# A minibinder on the arginine-rich face of a DUF3293 protein

The surface this binder covered was made of two helical stretches and their adjoining loops, crowded with arginines and broken up by alanines, a leucine and a phenylalanine. It belongs to a DUF3293 domain-containing protein from Castellaniella, and the sequence used may be just one domain. Every structure and binding effect described here was predicted by computation, not measured.

Target sequence: MDDADIPLRQAYLDADYTVLANPPFTLRIGETSAELIRLYARLNCERCIYLSACNPRSRILRPAANARRTRALTAALARGGWNPIAGEGRDPRGRWPAEQSLLVPGLRIPEALALARRFGQNAFVAADHHGIPELVWVPRPGAGMHT

Starting binder, 94 residues: MDEEFEKAVEEFSKFLENLSEFDDPDDIVKAFDSLVKKHGLNDEQLYEVLKYIVKFYGDELIGNMDELLEVLSKKKDEESKRYYRILSEALKSE

Structure prediction before any mutation:
């Protein structure tokens, strides 16, 4: 990640990554989540990914478009055998609208990178068995579209 | 690639680029169907247009194709099921 991305990266680092479980809980980058560790035990898994299909490249889309994109991501995950839990990414300072998101127990980073690229996402959150969420930045190959 | 194929690729790419402008999924299906009919595409030709877009356009446009696939998956008419199968096959060429 280069210097041009620093303000965007800080927004991701400051965000609340809410998991709409029962009861709901919030993930924060760098902070151990006891709730996440308990989820791992219940689901017998050791990792998860938290990602969105909304607002590709941080461009705000209308709600109907973001809903279709969220359903498309959910369907892609289901075809791969993954069972996502609903979530919502929030800016605690209100600088951007809340985004539909998905927590995906068991999903690995290479698979998450592929999905994030397909849906135009700048970053996603990964956590291993320690339950400490980390930001994973999605590399962009080039500025121009090939043709 | 002939001029008619290039025109179809261009119009389908523009449709996909503007997918977020639709609120009603039925309007998405209608617009897609209208493009297929406007260009007189049979199943093989539609597949080749979509496959070309998959091969030569950026990841974001491929994600818009995933969005279209989801919209088609909710339709029960036989034409939408045909489009779903063709689009699904074109996306597998990645």

A script chose the swaps, each time altering the running best, which at first was the starting binder.

## Helix 3 and the end of helix 1

The first design carried Y57R in binder helix 3, where the tyrosine lay against target M145. In the modelled complex, the variant bound less favorably than the running best. The arginine found no stable partner, and binder D59 lost its contact with target R117. Giving up an aromatic contact while adding positive charge near a basic surface may explain the drop.

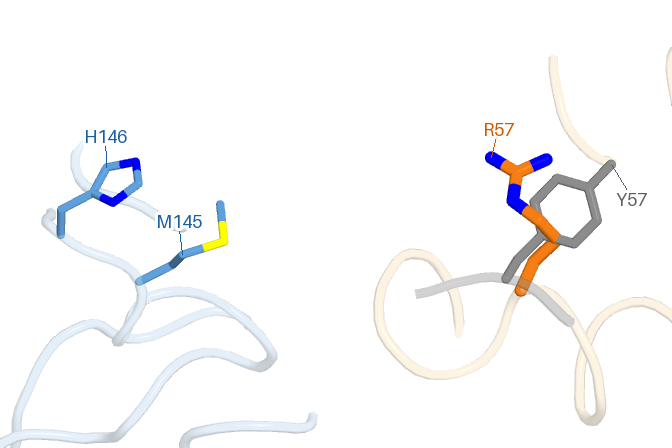
Y57R with target M145 and H146, showing the old side chain in gray, the new one in orange and target residues in blue. Each close-up shows one of several predicted models, with close polar atoms joined by dashes; the text counts only contacts that most of the models share.

Next came L19F in binder helix 1, where the leucine made a backbone hydrogen bond to target R68. Predicted affinity fell relative to the running best. The phenylalanine kept that bond, and binder E67 even gained a contact with target A72, so the contacts did not explain the loss.

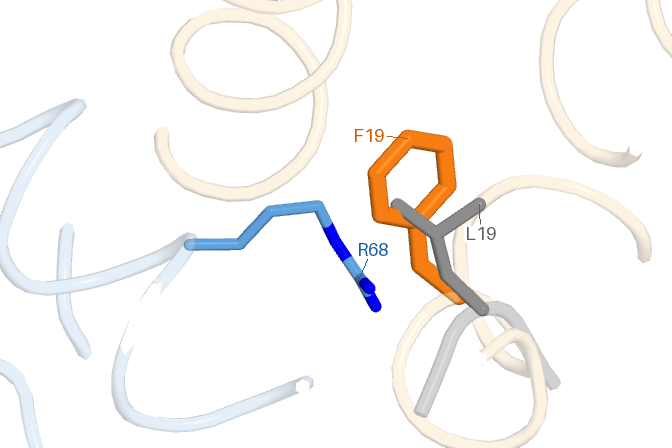
L19F with target R68.

## Around target R62 and R68

F22D+F56Y changed two binder phenylalanines: F22, in the loop after helix 1, made a backbone hydrogen bond to target R68, while F56 in helix 3 only grazed target M145. With both in place, the binder was predicted to bind much worse. It could no longer be placed reliably on the target, and this design alone could not say which swap was responsible.

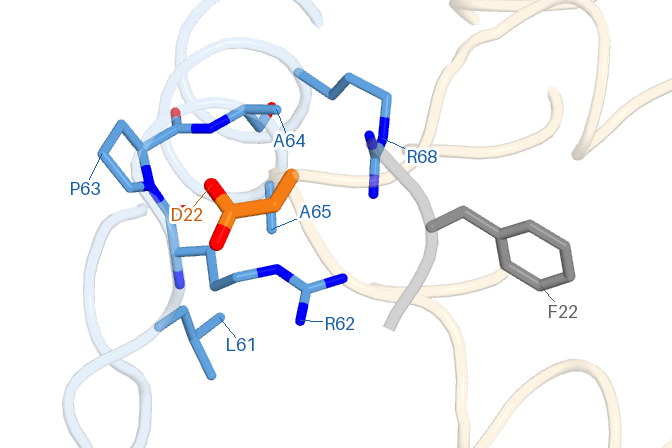
F22D, overlaid on the earlier pose, with target L61, R62, P63, A64, A65 and R68.

E67K reversed a charge in binder helix 4, where the glutamate rested against target R68 and R69 and formed salt bridges with both. With lysine installed, the expected result was a far inferior binder. No convincing complex emerged. Lysine cannot pair with those arginines and would probably repel them.

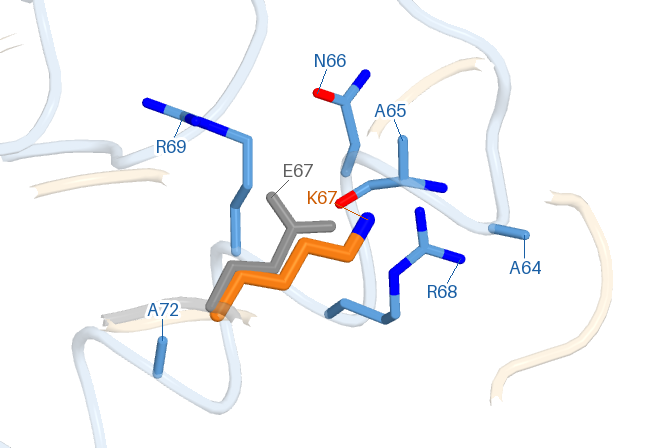
E67K, overlaid on the earlier pose, with target A64, A65, N66, R68, R69 and A72.

E21I sat at the end of binder helix 1, where the glutamate made a backbone hydrogen bond to target R62. The modelled variant bound much less favorably than the running best, and its position on the target became uncertain. Isoleucine has the same backbone atoms, so the cause may have been the lost negative charge, or a branched side chain disturbing the end of the helix.

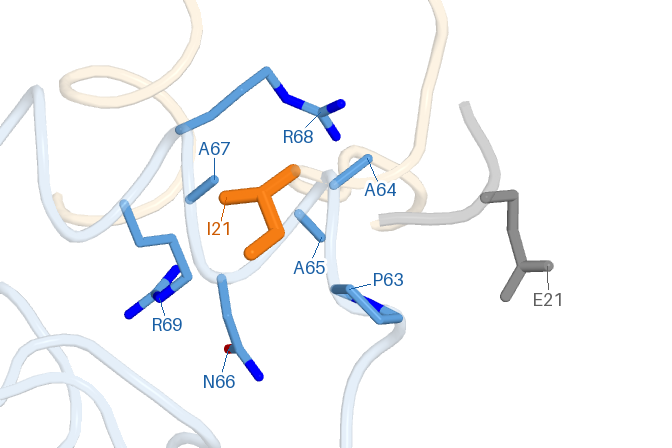
E21I, overlaid on the earlier pose, with target P63, A64, A65, N66, A67, R68 and R69.

L19Y+G58M revisited the binder leucine whose backbone bonded to target R68, and replaced the loop glycine before helix 4, which brushed target M145. Predicted affinity dropped steeply, with no trustworthy pose to inspect. Both aromatics tried at position 19 had now appeared in poorer designs, but losing a flexible glycine could also have mattered.

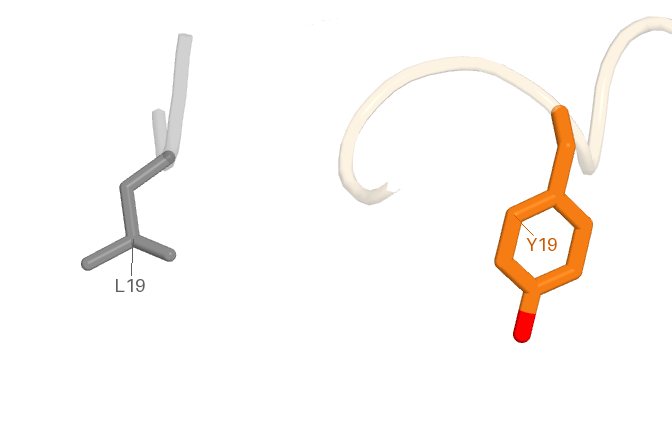
L19Y, overlaid on the earlier pose, with no target residue near enough to draw.

I28W+G58W introduced two tryptophans, one replacing the binder helix 2 isoleucine that leaned on target R68, the other replacing the same glycine near target M145. The prediction was for much worse binding. Again the docking was unresolved. Crowding at R68 and strain in the binder's loop were both plausible, and neither was tested separately.

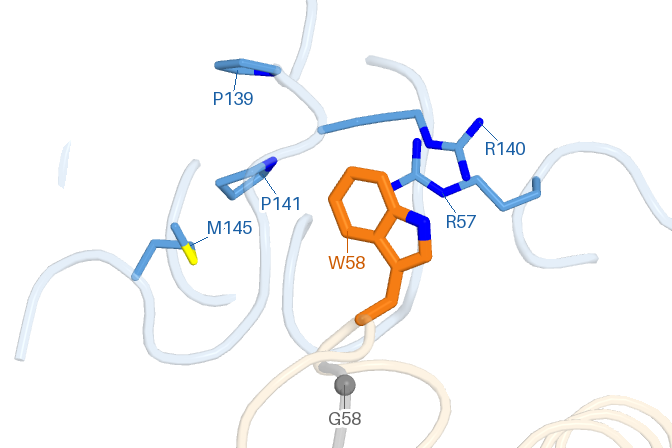
G58W with target R57, P139, R140, P141 and M145.

F22D was then tried alone, at the binder loop position whose backbone bonded to target R68. With it installed, the binder was computed to be far inferior and had no dependable pose. This swap was therefore enough to account for the earlier pair's result, leaving the effect of F56Y unknown. An acid might seem suited to this basic face, but the ring probably helped hold the loop in shape. The starting binder remained the running best.

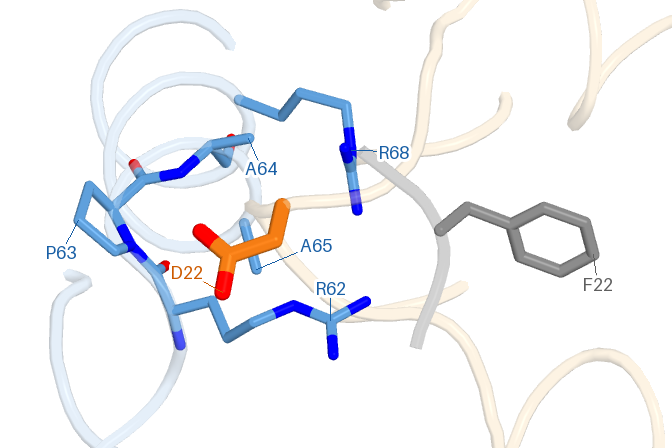
F22D, overlaid on the earlier pose, with target R62, P63, A64, A65 and R68.

## Helix 4 along target R68 to A72

E70T replaced a binder helix 4 glutamate that touched target R71 and A72 and formed a salt bridge with R71. In the models, it bound about as favorably as the running best and was not kept. Threonine still touched R71, without the salt bridge or the A72 contact. That charge pair apparently contributed little, as often happens when one is exposed to water.

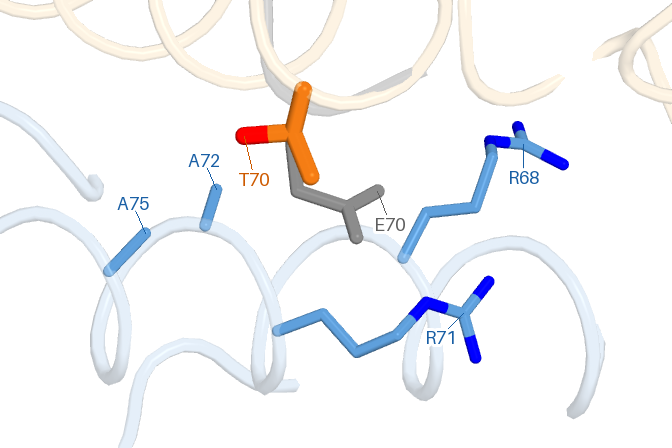
E70T with target R68, R71, A72 and A75.

E67L put a hydrophobic residue in place of the binder glutamate that paired with target R68 and R69. Predicted affinity was sharply lowered, and the complex was poorly defined. Since a neutral side chain fared badly just as a positive one had, repulsion could not be the whole explanation. The carboxylate itself seemed to be needed.

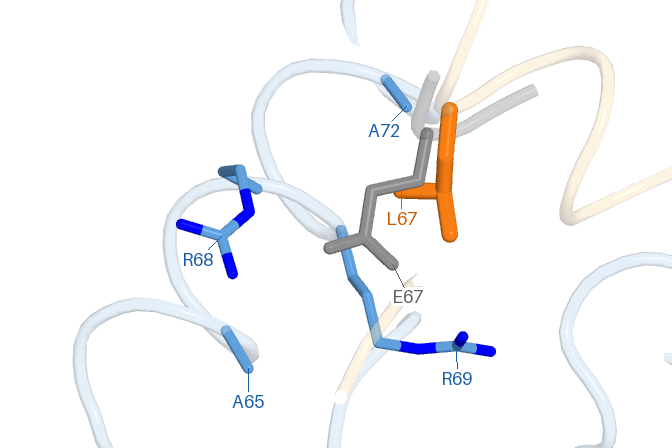
E67L with target A65, R68, R69 and A72.

K74Q lay farther along binder helix 4, where the lysine had no lasting contact with the target. The binder was predicted to bind better, and this design became the running best. Glutamine made no stable contact either, and the salt bridge from binder E70 to target R71 disappeared. The contacts did not account for the gain, though removing a positive charge may have eased long-range repulsion.

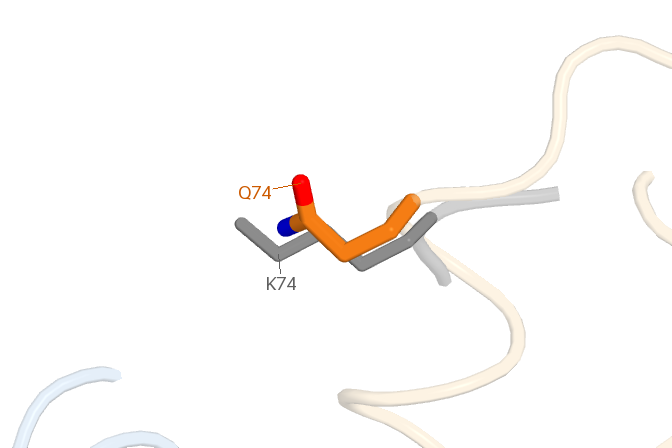
K74Q, with no target residue near enough to draw.

## Helix 4 and the target's two helical stretches

Y57R+D66L was built on the K74Q design. In that model, binder Y57 no longer touched the target consistently, while D66 in helix 4 formed salt bridges with target R79 and R118 and contacted F119. The pair gave what was expected to be a superior binder, and both swaps were carried forward.

The binder's new R57 had no steady partner, whereas L66 settled against target R118 and F119. Binder E94 gained a salt bridge with target R118, binder D59 lost target R117, and binder E60 lost target R57 and G120. Leucine would suit an aromatic ring and the aliphatic stem of an arginine. Y57R alone had also fared worse earlier, which points toward D66L, but that was a different background and D66L was never isolated.

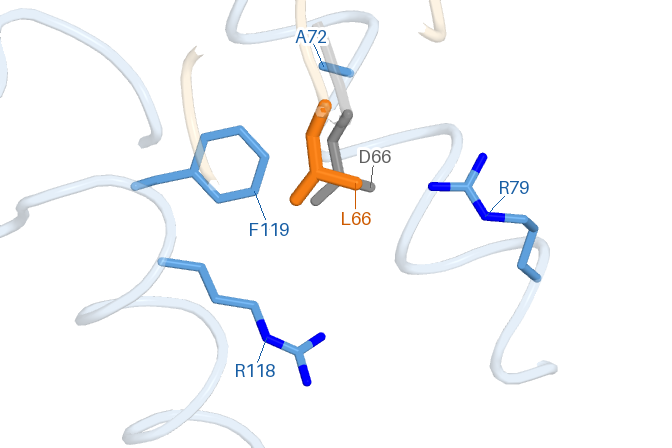
D66L with target A72, R79, R118 and F119.

E67P+V71L changed the binder glutamate bridging target R68 and R69, along with the valine a turn later that touched R68. The modelled variant bound far less favorably than the running best. Proline contacted target R68, R69 and A72 without any salt bridge, and leucine still met R68. Binder E70 lost target R71, while binder L91 gained a backbone hydrogen bond to target R118. Losing the carboxylate would fit the other results at position 67, though proline's strain on a helix or V71L could have contributed.

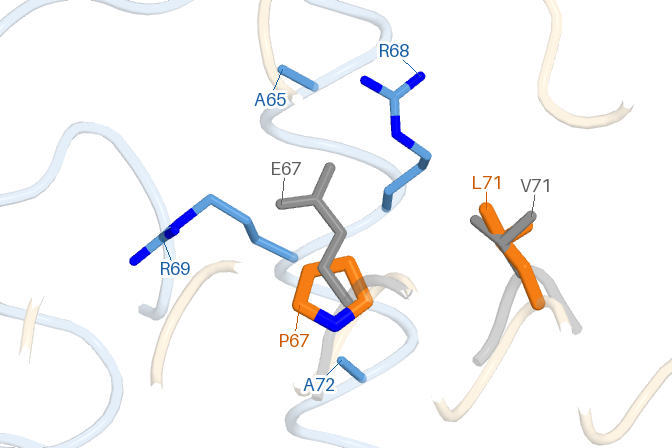
E67P+V71L with target A65, R68, R69 and A72.

M65Q replaced a methionine in binder helix 4 that had no persistent target contact. Predicted affinity rose, making this the running best. Glutamine also stayed off the target, but contacts shifted elsewhere. Binder S20 gained a backbone hydrogen bond to target R62, binder D23 came to rest against that arginine, and binder D59 regained target R117. Meanwhile, binder G63 and N64 lost their hydrogen bonds to target R118 and R69, respectively, and binder L66 lost R118. The effect was presumably indirect, perhaps a small change in how helix 4 was seated.

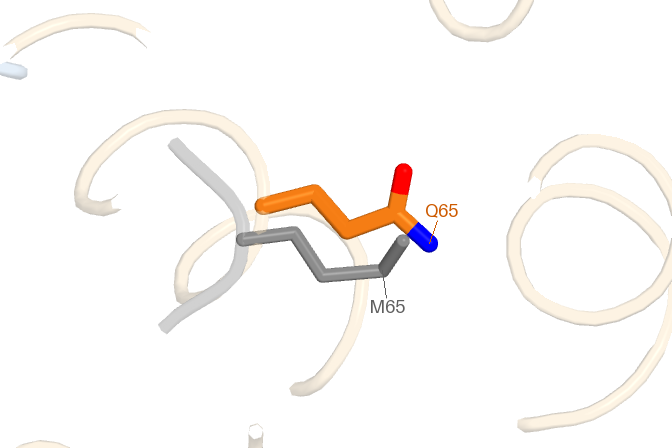
M65Q, with no target residue near enough to draw.

G63Q added a side chain in binder helix 4 where the glycine just skimmed target R118 and F119. The variant was predicted to bind much worse, and no reliable arrangement of the two proteins was found. The helix probably passed too close to the target there to make room for glutamine.

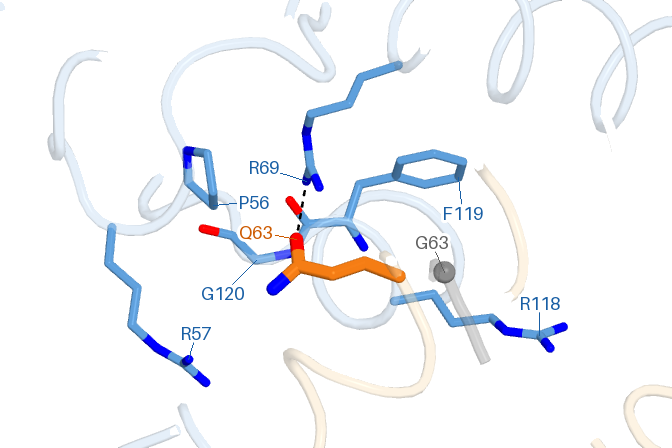
G63Q with target P56, R57, R69, R118, F119 and G120.

L66M exchanged the binder leucine lying against target F119 for a more flexible hydrophobic residue. The computed result was a roughly equivalent binder, so leucine stayed. Methionine kept the F119 contact, suggesting that either side chain could cover the ring.

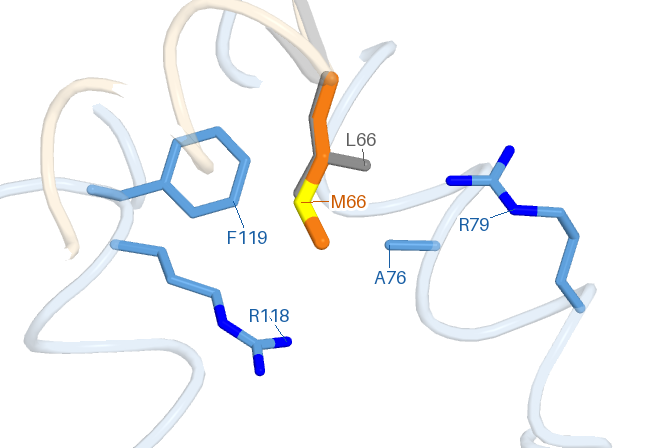
L66M with target A76, R79, R118 and F119.

## What the target wants from a binder

The best design overall carried Y57R+M65Q+D66L+K74Q. It was predicted to bind far better than the starting binder, with a confidently modelled interface.

Final binder: MDEEFEKAVEEFSKFLENLSEFDDPDDIVKAFDSLVKKHGLNDEQLYEVLKYIVKFRGDELIGNQLELLEVLSQKKDEESKRYYRILSEALKSE

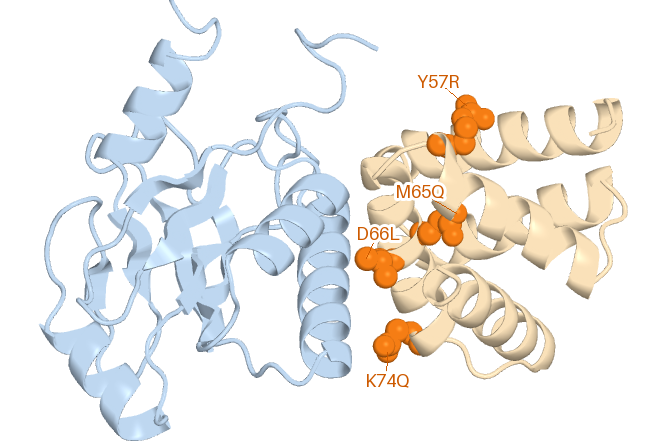
The final complex, with the target in pale blue, the binder in pale orange and side chains that differ from the start as orange spheres.

The predictions favored keeping glutamate at binder position 67, paired with target R68 and R69. They also favored the original L19, E21 and F22 in the segment that made backbone hydrogen bonds to target R62 and R68. Near target F119, they preferred glycine to glutamine at binder position 63 and accepted either leucine or methionine at 66. Binder I28 and I62 packed against target R68 and R118, while binder D23, D59 and E60 paired with target R62, R117 and R57, respectively, although none of these was tested alone.

Acids were not needed everywhere: binder position 70 tolerated threonine, and neutral glutamines were favored at 65 and 74, outside the direct contacts. The predictions argued against removing the charge of binder E67, replacing E21 with a branched hydrophobic residue, trading the F22 ring for an acid, or adding bulk at 19 or 63. Swaps at binder positions 28 and 58 also call for caution, though they appeared only in pairs.